# Shaping a nanobody against 4-carboxymuconolactone decarboxylase

The starting design is a 115-residue nanobody that sits on a largely helical face of 4-carboxymuconolactone decarboxylase from Actinomycetes, using all three CDRs and part of its framework.

Target sequence: MKTFSGYEMSTRAAAGREVYARNFGVDAAEVERIMTEHAGAAFTREAYEAAGGPGWQSPALTDRERSIAVISALVALNVTDGRLSTYLALARRTGIDEEGLTALMILLSAYLGQPYTSLAMEAVRRTAGLDVGSSTGSAAN

Starting nanobody: QVQLVESGGALVQPGGSLRLSCAASGFLSNVLSMRWYRQAPGKEREWVAGMIVFFGASSYEDSVKGRFTISRDDARNTVYLQMNSLKPEDTAVYYCNVNGYGDYWGQGTQVTVSS

Folding the sequences together gives this model.
Amino acid sequence: MKTFSGYEMSTRAAAGREVYARNFGVDAAEVERIMTEHAGAAFTREAYEAAGGPGWQSPALTDRERSIAVISALVALNVTDGRLSTYLALARRTGIDEEGLTALMILLSAYLGQPYTSLAMEAVRRTAGLDVGSSTGSAAN
Amino acid sequence: QVQLVESGGALVQPGGSLRLSCAASGFLSNVLSMRWYRQAPGKEREWVAGMIVFFGASSYEDSVKGRFTISRDDARNTVYLQMNSLKPEDTAVYYCNVNGYGDYWGQGTQVTVSS
């Protein structure tokens, strides 16, 4: 909402918005519009403050470690839609290859059971770096 | 190298319809968003419609909402913009964008709405 002219965004919230912009693959103005439309201004403001805090900002963790943690949490909650796909993309960006993502799902299966992790594994395979026009030709196979 | 190619731009009368296509050639991974922008003469490029992987849903700039529909065909790696009830102010070059930790842009397709 462009009516933020009377509202000063904190440095923490601005940093959080940039985390969402990066993870959504859009610029900060687009994030603002999209988040507000889907979740409302109040929730979006709090989401920015959280993402601007140490969970995403602390140098004690890398984005690779964050992606593993978030993927694990989503799989445990049976969230296998675009939310999972987003953090699988981050994992791949930080260098976790298809063997690594498979190993992660195998690891998780010991704690969560195979029904949940098999749904997540379907998402891993579906989002593997596919040549468009082929669902089975990825280098990960 | 991934390349995006838009097609479908044309001259149409007010009230008409067009379907723009954006086809990607090559290998795409880490896709996070797919979007359409437009740029009218003498104006800055503006966002028109988008699909964000995270939400799995489409969003639209207010002036096109209800008239334009973004969609995709994953099997063909193609993004579409269905444009209905076209108005002279929709006249612009339309650009496709795909982002996956880096932006890919097409070269644009001209849409002209006039009598």
């Amino acid at each position: 909402m462009k009516t933020f002219s009377g509202y000063e965004m904190s440095t923490r919230a601005a940093a959080g918005r940039e985390v969402y912009a990066r993870n959504f693959g859009v610029d900060a103005a687009e994030v603002e519009r999209i988040m507000t439309e889907h979740a409302g201004a109040a929730f979006t403001r709090e989401a920015y403050e959280a993402a601007g805090g140490p969970g995403w900002q602390s140098p004690a963790l890398t984005d690779r470690e964050r992606s593993i943690a978030v993927i694990s949490a989503l799989v445990a909650l049976n969230v296998t839609d675009g939310r999972l796909s987003t953090y699988l993309a981050l994992a791949r960006r930080t260098g976790i290859d298809e063997e690594g993502l498979t190993a992660l799902m195998i690891l998780l299966s010991a704690y969560l059971g195979q029904p949940y992790t098999s749904l997540a594994m379907e998402a891993v395979r579906r989002t593997a770096g596919l040549d468009v026009g082929s669902s089975t030709g990825s280098a990960a196979n | 190298q991934v390349q995006l190619v838009e097609s479908g731009g044309a001259l149409v009368q007010p009230g008409g319809s067009l379907r723009l296509s954006c086809a990607a050639s090559g290998f795409l991974s880490n896709v996070l968003s797919m979007r359409w922008y437009r740029q009218a003469p003498g104006k800055e490029r503006e966002w028109v419609a988008g699909m964000i992987v995270f939400f799995g849903a489409s969003s639209y700039e207010d002036s096109v909402k209800g008239r334009f529909t973004i969609s995709r065909d994953d099997a063909r790696n193609t993004v579409y913009l269905q444009m209905n009830s076209l108005k002279p102010e929709d006249t612009a070059v339309y650009y496709c964008n795909v982002n996956g930790y880096g932006d890919y842009w097409g070269q644009g397709t001209q849409v002209t709405v006039s009598s």

Numbering runs sequentially along each chain and follows no antibody scheme. All structures and effects on binding here come from computational prediction, not from experiments.

In CDR2, I52, F54 and F55 gather around the target's F24. In CDR1, S33 and R35 hydrogen-bond to the backbone of target G25, R35 forms a salt bridge with target E30, and N30 rests against target A89 and R92. From CDR3, Y101 lies against the target's R22, A89, L90 and R93.

## The surface around target F24 and G25

Round 1 tries N30D+S33E+F54W+Y101L, which is predicted to be very harmful. No reliable pose emerges, so only the old contacts offer clues. S33E puts a long acid where a small hydroxyl meets the target backbone, and F54W enlarges a ring fitted among target F24, R83, T86 and Y87. Either could disturb the fit.

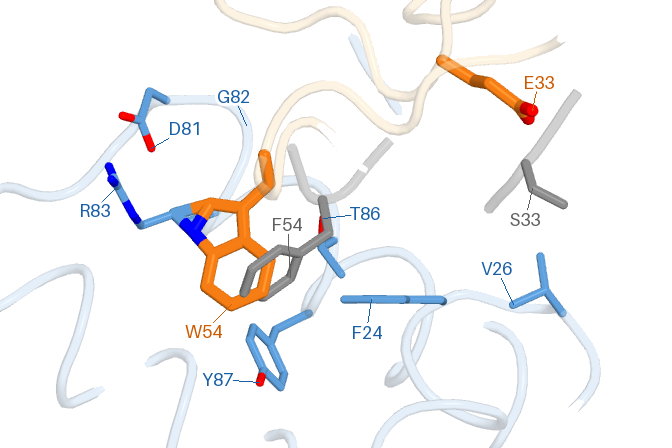
F54W and S33E near target F24, V26, R83 and Y87, with old side chains gray, new ones orange and target residues blue. In every panel, a dashed line is a polar contact in that particular model; a bond that most other predictions lack is treated as absent in the text.

In round 2, N30Y+R35L+F54L+Y101S is predicted to bind far more weakly than the start. Its placement is uncertain. Leucine cannot reproduce the salt bridge from R35 to target E30, and positions 54 and 101 both give up aromatic surface, so the blame cannot be assigned to one substitution.

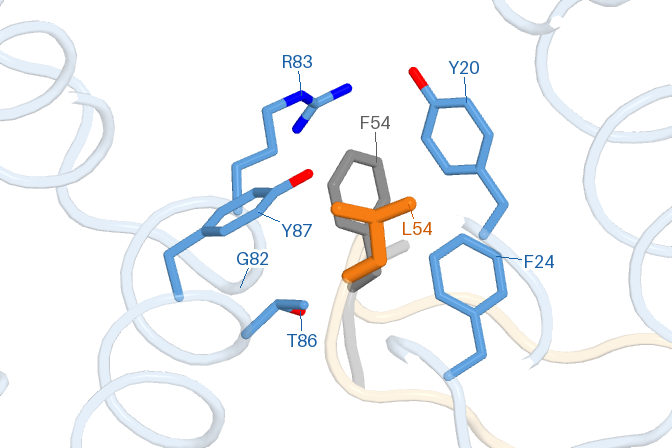
F54L among target Y20, F24, R83, T86 and Y87.

I52P+F55N, in round 3, is also predicted to be very harmful, with no dependable pose. The original I52 contacts target F24 and I34, while F55 covers those plus target M35 and H38. A polar amide probably suits this greasy patch poorly, and proline may distort CDR2.

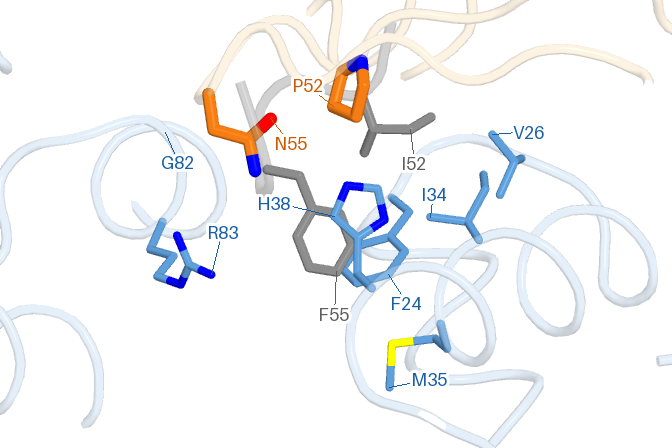
F55N and I52P laid onto the earlier pose, beside target F24, I34, M35 and H38.

Round 4 pairs S33V+F54S, and predicted binding is much weaker. The variant finds no convincing position. Valine lacks the hydroxyl that bonds to target G25, and serine offers little to replace a ring between target F24 and Y87.

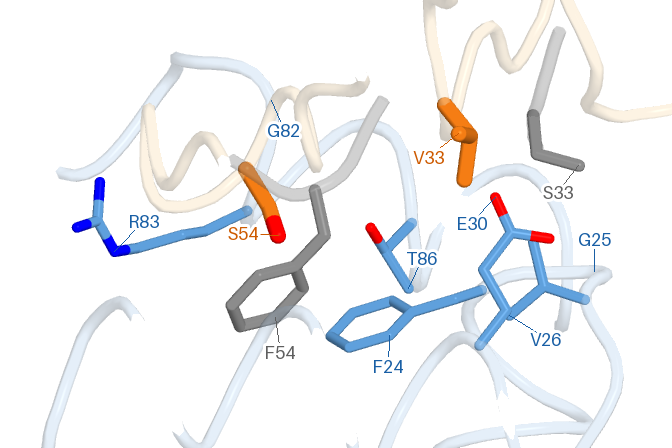
F54S and S33V with target F24, G25, V26 and T86.

Round 5 brings G26V+S29V+F55G+A57G, predicted to be severely harmful. Again the pose is unresolved. The binder's G26, S29 and A57 have at most marginal target contact beforehand, so losing the F55 ring is the natural suspect, although the new glycines could also loosen CDR2. The start remains the incumbent.

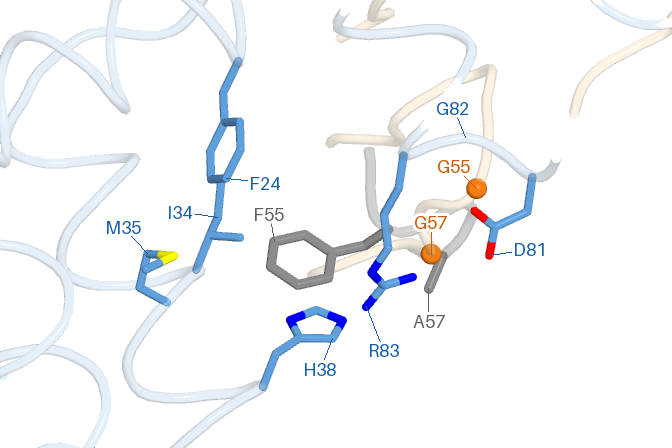
F55G and A57G superimposed on the earlier pose, near target F24, I34, M35 and H38.

## The CDR1 edge and the CDR2 rings

With F27L+F54Y, round 6 is predicted to bind more tightly and becomes the incumbent. Y54 retains the packing against target F24, R83, T86 and Y87 and the backbone bond to target R83, though the bond to target T86 drops out. L27 only grazes target L130 and D131, but its neighbour L28 gains a backbone hydrogen bond with that L130. The benefit could come from either loop.

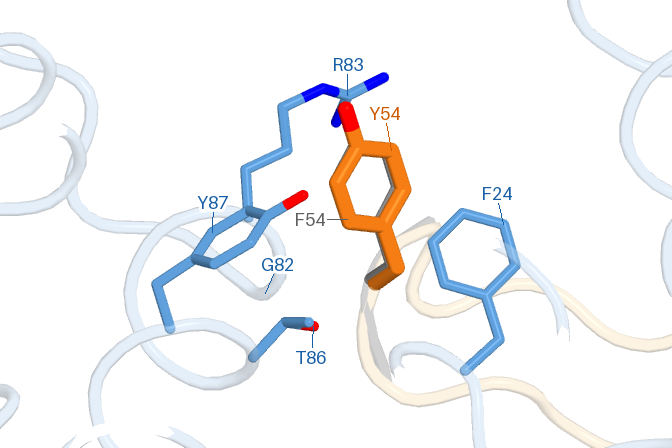
F54Y surrounded by target F24, G82, R83, T86 and Y87.

Round 7 adds L28E+Y54R and is predicted to bind far more weakly than this incumbent. There is no trustworthy pose to inspect. Arginine replaces a well-packed ring with a positive charge near target R83, a plausible mismatch, while L28E introduces charge beside target L130.

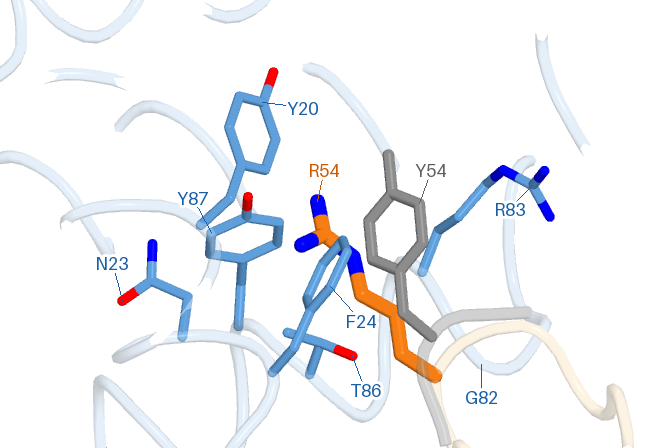
Y54R laid onto the earlier pose, with target F24, R83, T86 and Y87.

For round 8, L28M+N30Y+Y54E+N99S is predicted to be strongly harmful. The pose shifts: M28 loses the bond to target L130, E54 hydrogen-bonds to target T86 but leaves target Y87, and the binder's Y101 parts from target R22 and L90. S99 still touches target G25, and Y30 spreads onto target L88, T127 and L130. Added contact in one place evidently does not guarantee a better interface.

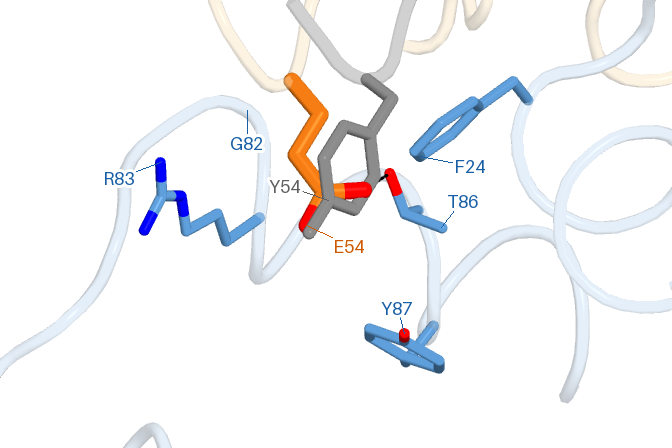
Y54E beside target F24, G82, R83 and T86.

Round 9, V53H+F55N, is predicted to bind much more weakly, and cannot be placed reliably. V53 only brushes target G82, S85 and T86, so it has little to lose, though histidine might crowd them. As in round 3, stripping the ring from the target's I34 and M35 patch is a likely cost.

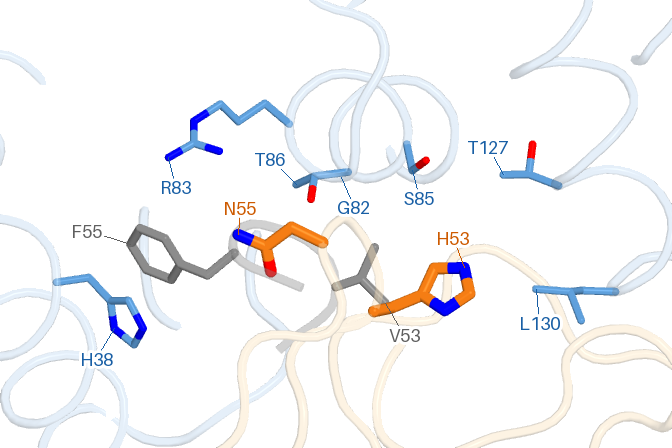
F55N and V53H overlaid on the earlier pose, near target H38, G82, S85 and T86.

In round 10, L28V+S33V is predicted to be harmful. V28 loses the backbone bond to target L130, and V33 exchanges its hydrogen bond to target G25 for packing on target V26. Contacts from the binder's L32, I52 and A57 thin out too. The new hydrophobic contact seems a poor trade.

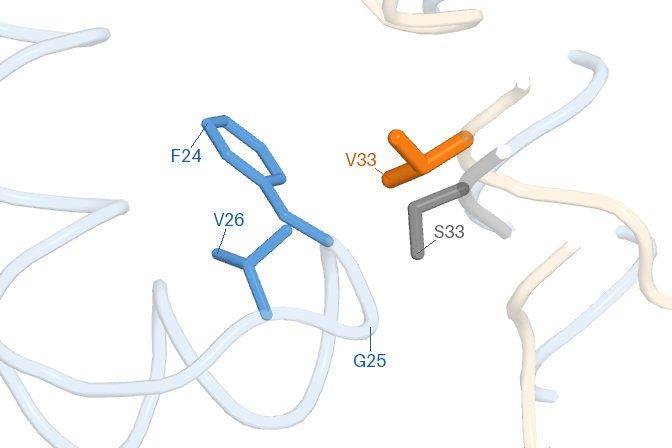
S33V next to target F24, G25 and V26.

## CDR3 and the target's G25 loop

Round 11 makes I52V+Y101L, which is predicted to be helpful, and both substitutions carry forward. V52 still covers target F24 and I34, whereas L101 surrenders the tyrosine's broad packing and merely skims target R93. The bond from L28 to target L130 also goes. In return, N30 hydrogen-bonds to target R92, and framework Y60 and D62 engage target R33 through a backbone hydrogen bond and a salt bridge. Smaller side chains may let the framework settle closer.

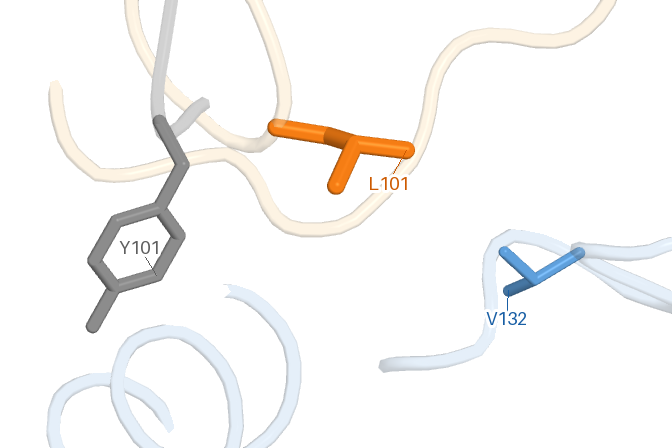
Y101L near target V132, with the old binder laid onto the new pose.

R35S+V53F+G100H+L101I, in round 12, is predicted to be very harmful. S35 loses the salt bridge to target E30. H100 bonds to target G25 and D27, replacing the glycine's backbone bond to target R93, while F53 makes only glancing contact and I101 none that persists. The pose shifts and the Y60 and D62 links to target R33 disappear, probably compounding the damage.

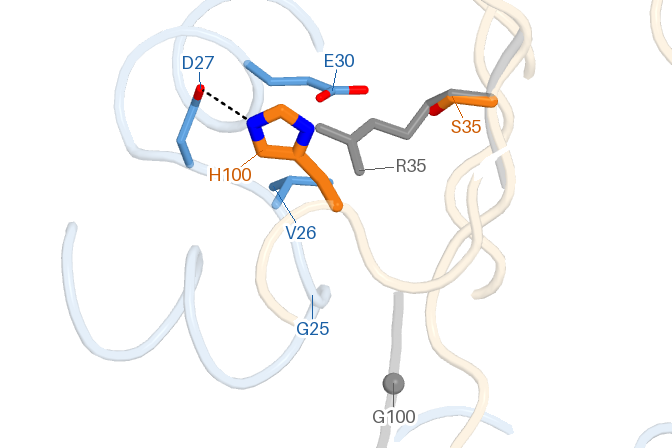
G100H and R35S with target G25, V26, D27 and E30, the old binder overlaid on the new pose.

Round 13 introduces S33E+L101D and is predicted to bind far more weakly. The nanobody adopts a different pose, with E33 abandoning target G25 for a salt bridge to target R33, and D101 lying loosely by target G25 and V26. That attractive charge pair comes with the loss of the established arrangement.

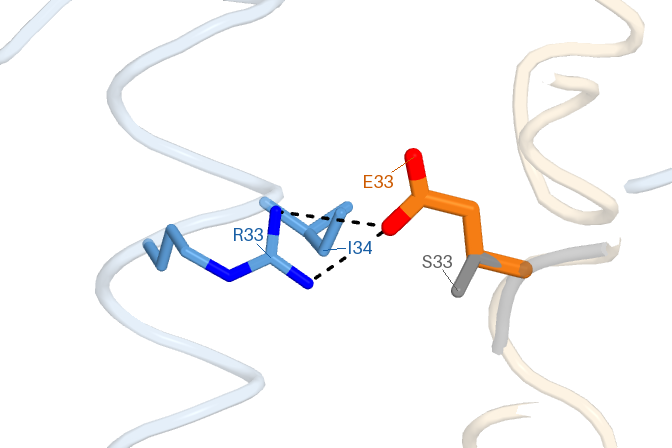
S33E by target R33 and I34, with the old binder superimposed on the new pose.

Much weaker binding is likewise predicted for S29A+S33N in round 14. N33 hydrogen-bonds to the backbone of both target F24 and G25, which looks favorable locally. However, A29 loosens from target A128, framework W47 loses target E30, and Y54 loses target Y87. The larger amide may be accommodated at the expense of surrounding contacts.

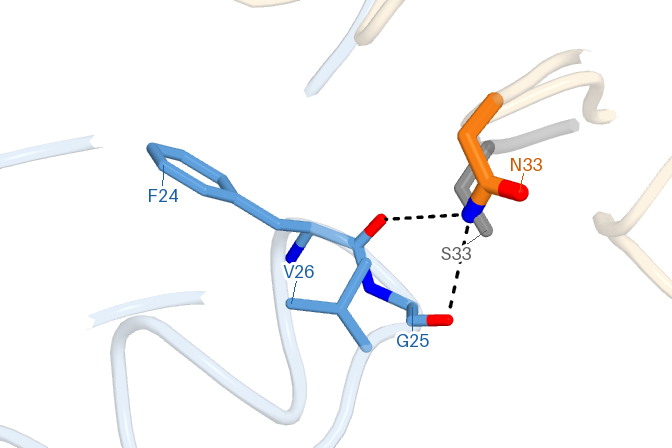
S33N alongside target F24, G25 and V26.

Round 15 combines S33K+Y54F, predicted to be severely harmful, and yields no credible pose. Phenylalanine at 54 is compatible with the starting interface, so suspicion falls mainly on the long, charged lysine replacing serine against target G25.

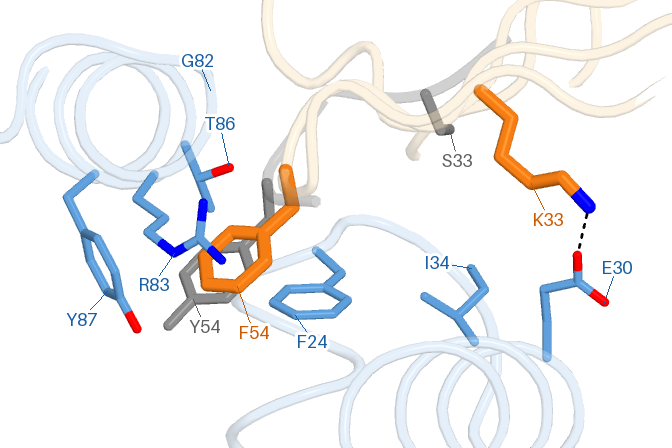
Y54F and S33K with target F24, E30, I34 and Y87.

## The rim near target A128 and G82

In round 16, L27F+N30Y+G56E+G100A is predicted to bind more tightly and takes over as the incumbent. Y30 keeps contact with target A89 and R92 and extends to the target's L88, E98, L101, T127 and A128. It hydrogen-bonds to target E98 and, backbone to backbone, to target T127, while S29 gains a bond to target A128. The restored F27 stays on target G129. E56 bonds to the backbone of target G82 despite the nearby negative charge of target D81, and A100 loses the bond to target R93.

Tyrosine's ring and polar tip appear well matched to this mixed surface, but its contribution is not isolated, and N30Y also features in the losing combinations of rounds 2 and 8.

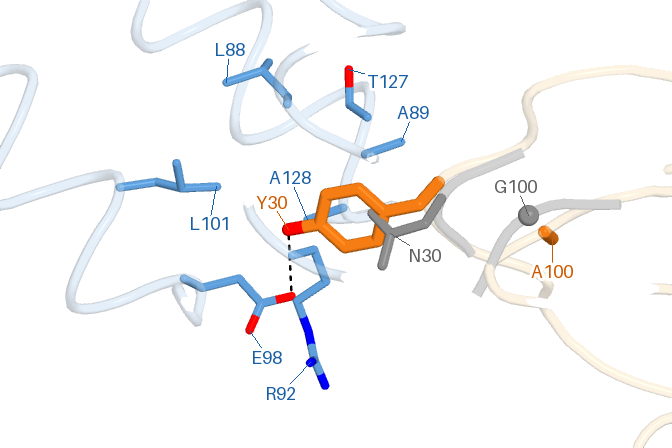
N30Y and G100A, shown with target L88, A89, R92, E98, L101, T127 and A128.

Round 17 tests S29D+Y54F, which is predicted to be harmful. F54 keeps the tyrosine's contacts, so these reveal no role for the missing hydroxyl. D29 loses the bond to target A128, and Y30 loses its bonds to target E98 and T127. Although framework Y37 gains a bond to target E30, disruption of CDR1 seems to outweigh it.

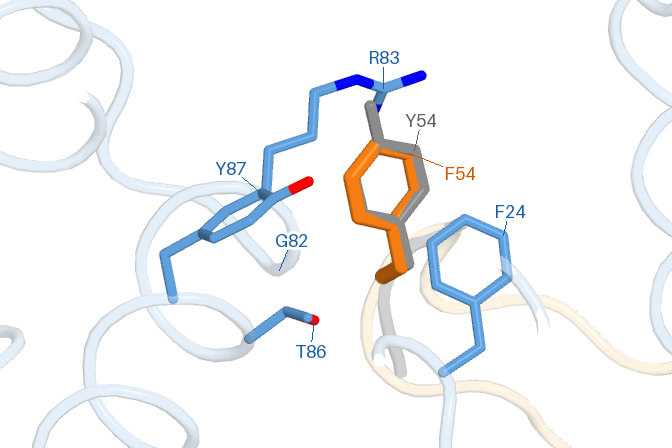
Y54F amid target F24, R83, T86 and Y87.

S33V+S59T, in round 18, is predicted to bind more weakly, leaving the incumbent in place. T59 turns a light touch into packing on target I34, but V33 again swaps the bond to target G25 for contact with target V26. R35 slips off that valine and W47 loses target E30, suggesting that the extra packing cannot repay the lost polar contacts.

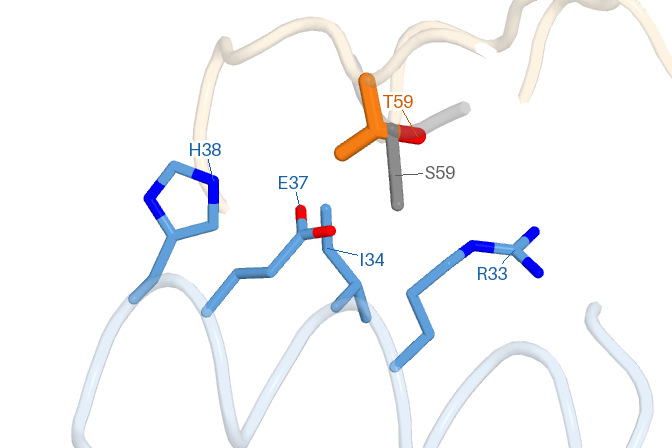
S59T near target R33, I34, E37 and H38.

## The interface as a whole

The best design is that of round 16, which has a confidently modelled interface and is predicted to bind far more tightly than the start. It carries N30Y+I52V+F54Y+G56E+G100A+Y101L, with position 27 back to phenylalanine.

Final nanobody: QVQLVESGGALVQPGGSLRLSCAASGFLSYVLSMRWYRQAPGKEREWVAGMVVYFEASSYEDSVKGRFTISRDDARNTVYLQMNSLKPEDTAVYYCNVNALGDYWGQGTQVTVSS

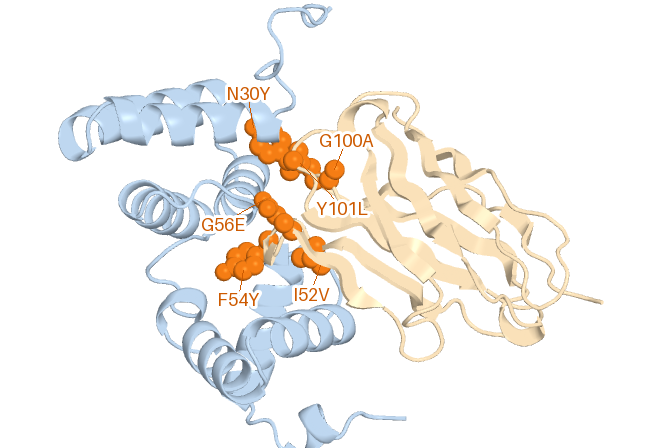
The final complex, with the target pale blue, the binder pale orange and side chains that differ from the start as orange spheres.

Every round changes several residues, so preferences at single positions are inferences. The predictions favor an aromatic CDR2 core around target F24: tyrosine at 54, with phenylalanine a plausible alternative, F55 over target I34, M35 and H38, and a compact aliphatic residue at 52. In CDR1 they favor Y30 reaching toward target E98, with S29 holding the backbone of target A128. Position 101 does not appear to need a ring.

For polar contacts, the predictions favor a small serine at 33 against target G25, R35 and W47 facing target E30, and framework Y60, D62 and K65 along the target helix bearing R33 and E37. They disfavor combinations that remove the rings at 54 or 55, enlarge 54 to tryptophan, drop the charge at 35, or replace S33 with anything bulkier, whether hydrophobic, polar or charged.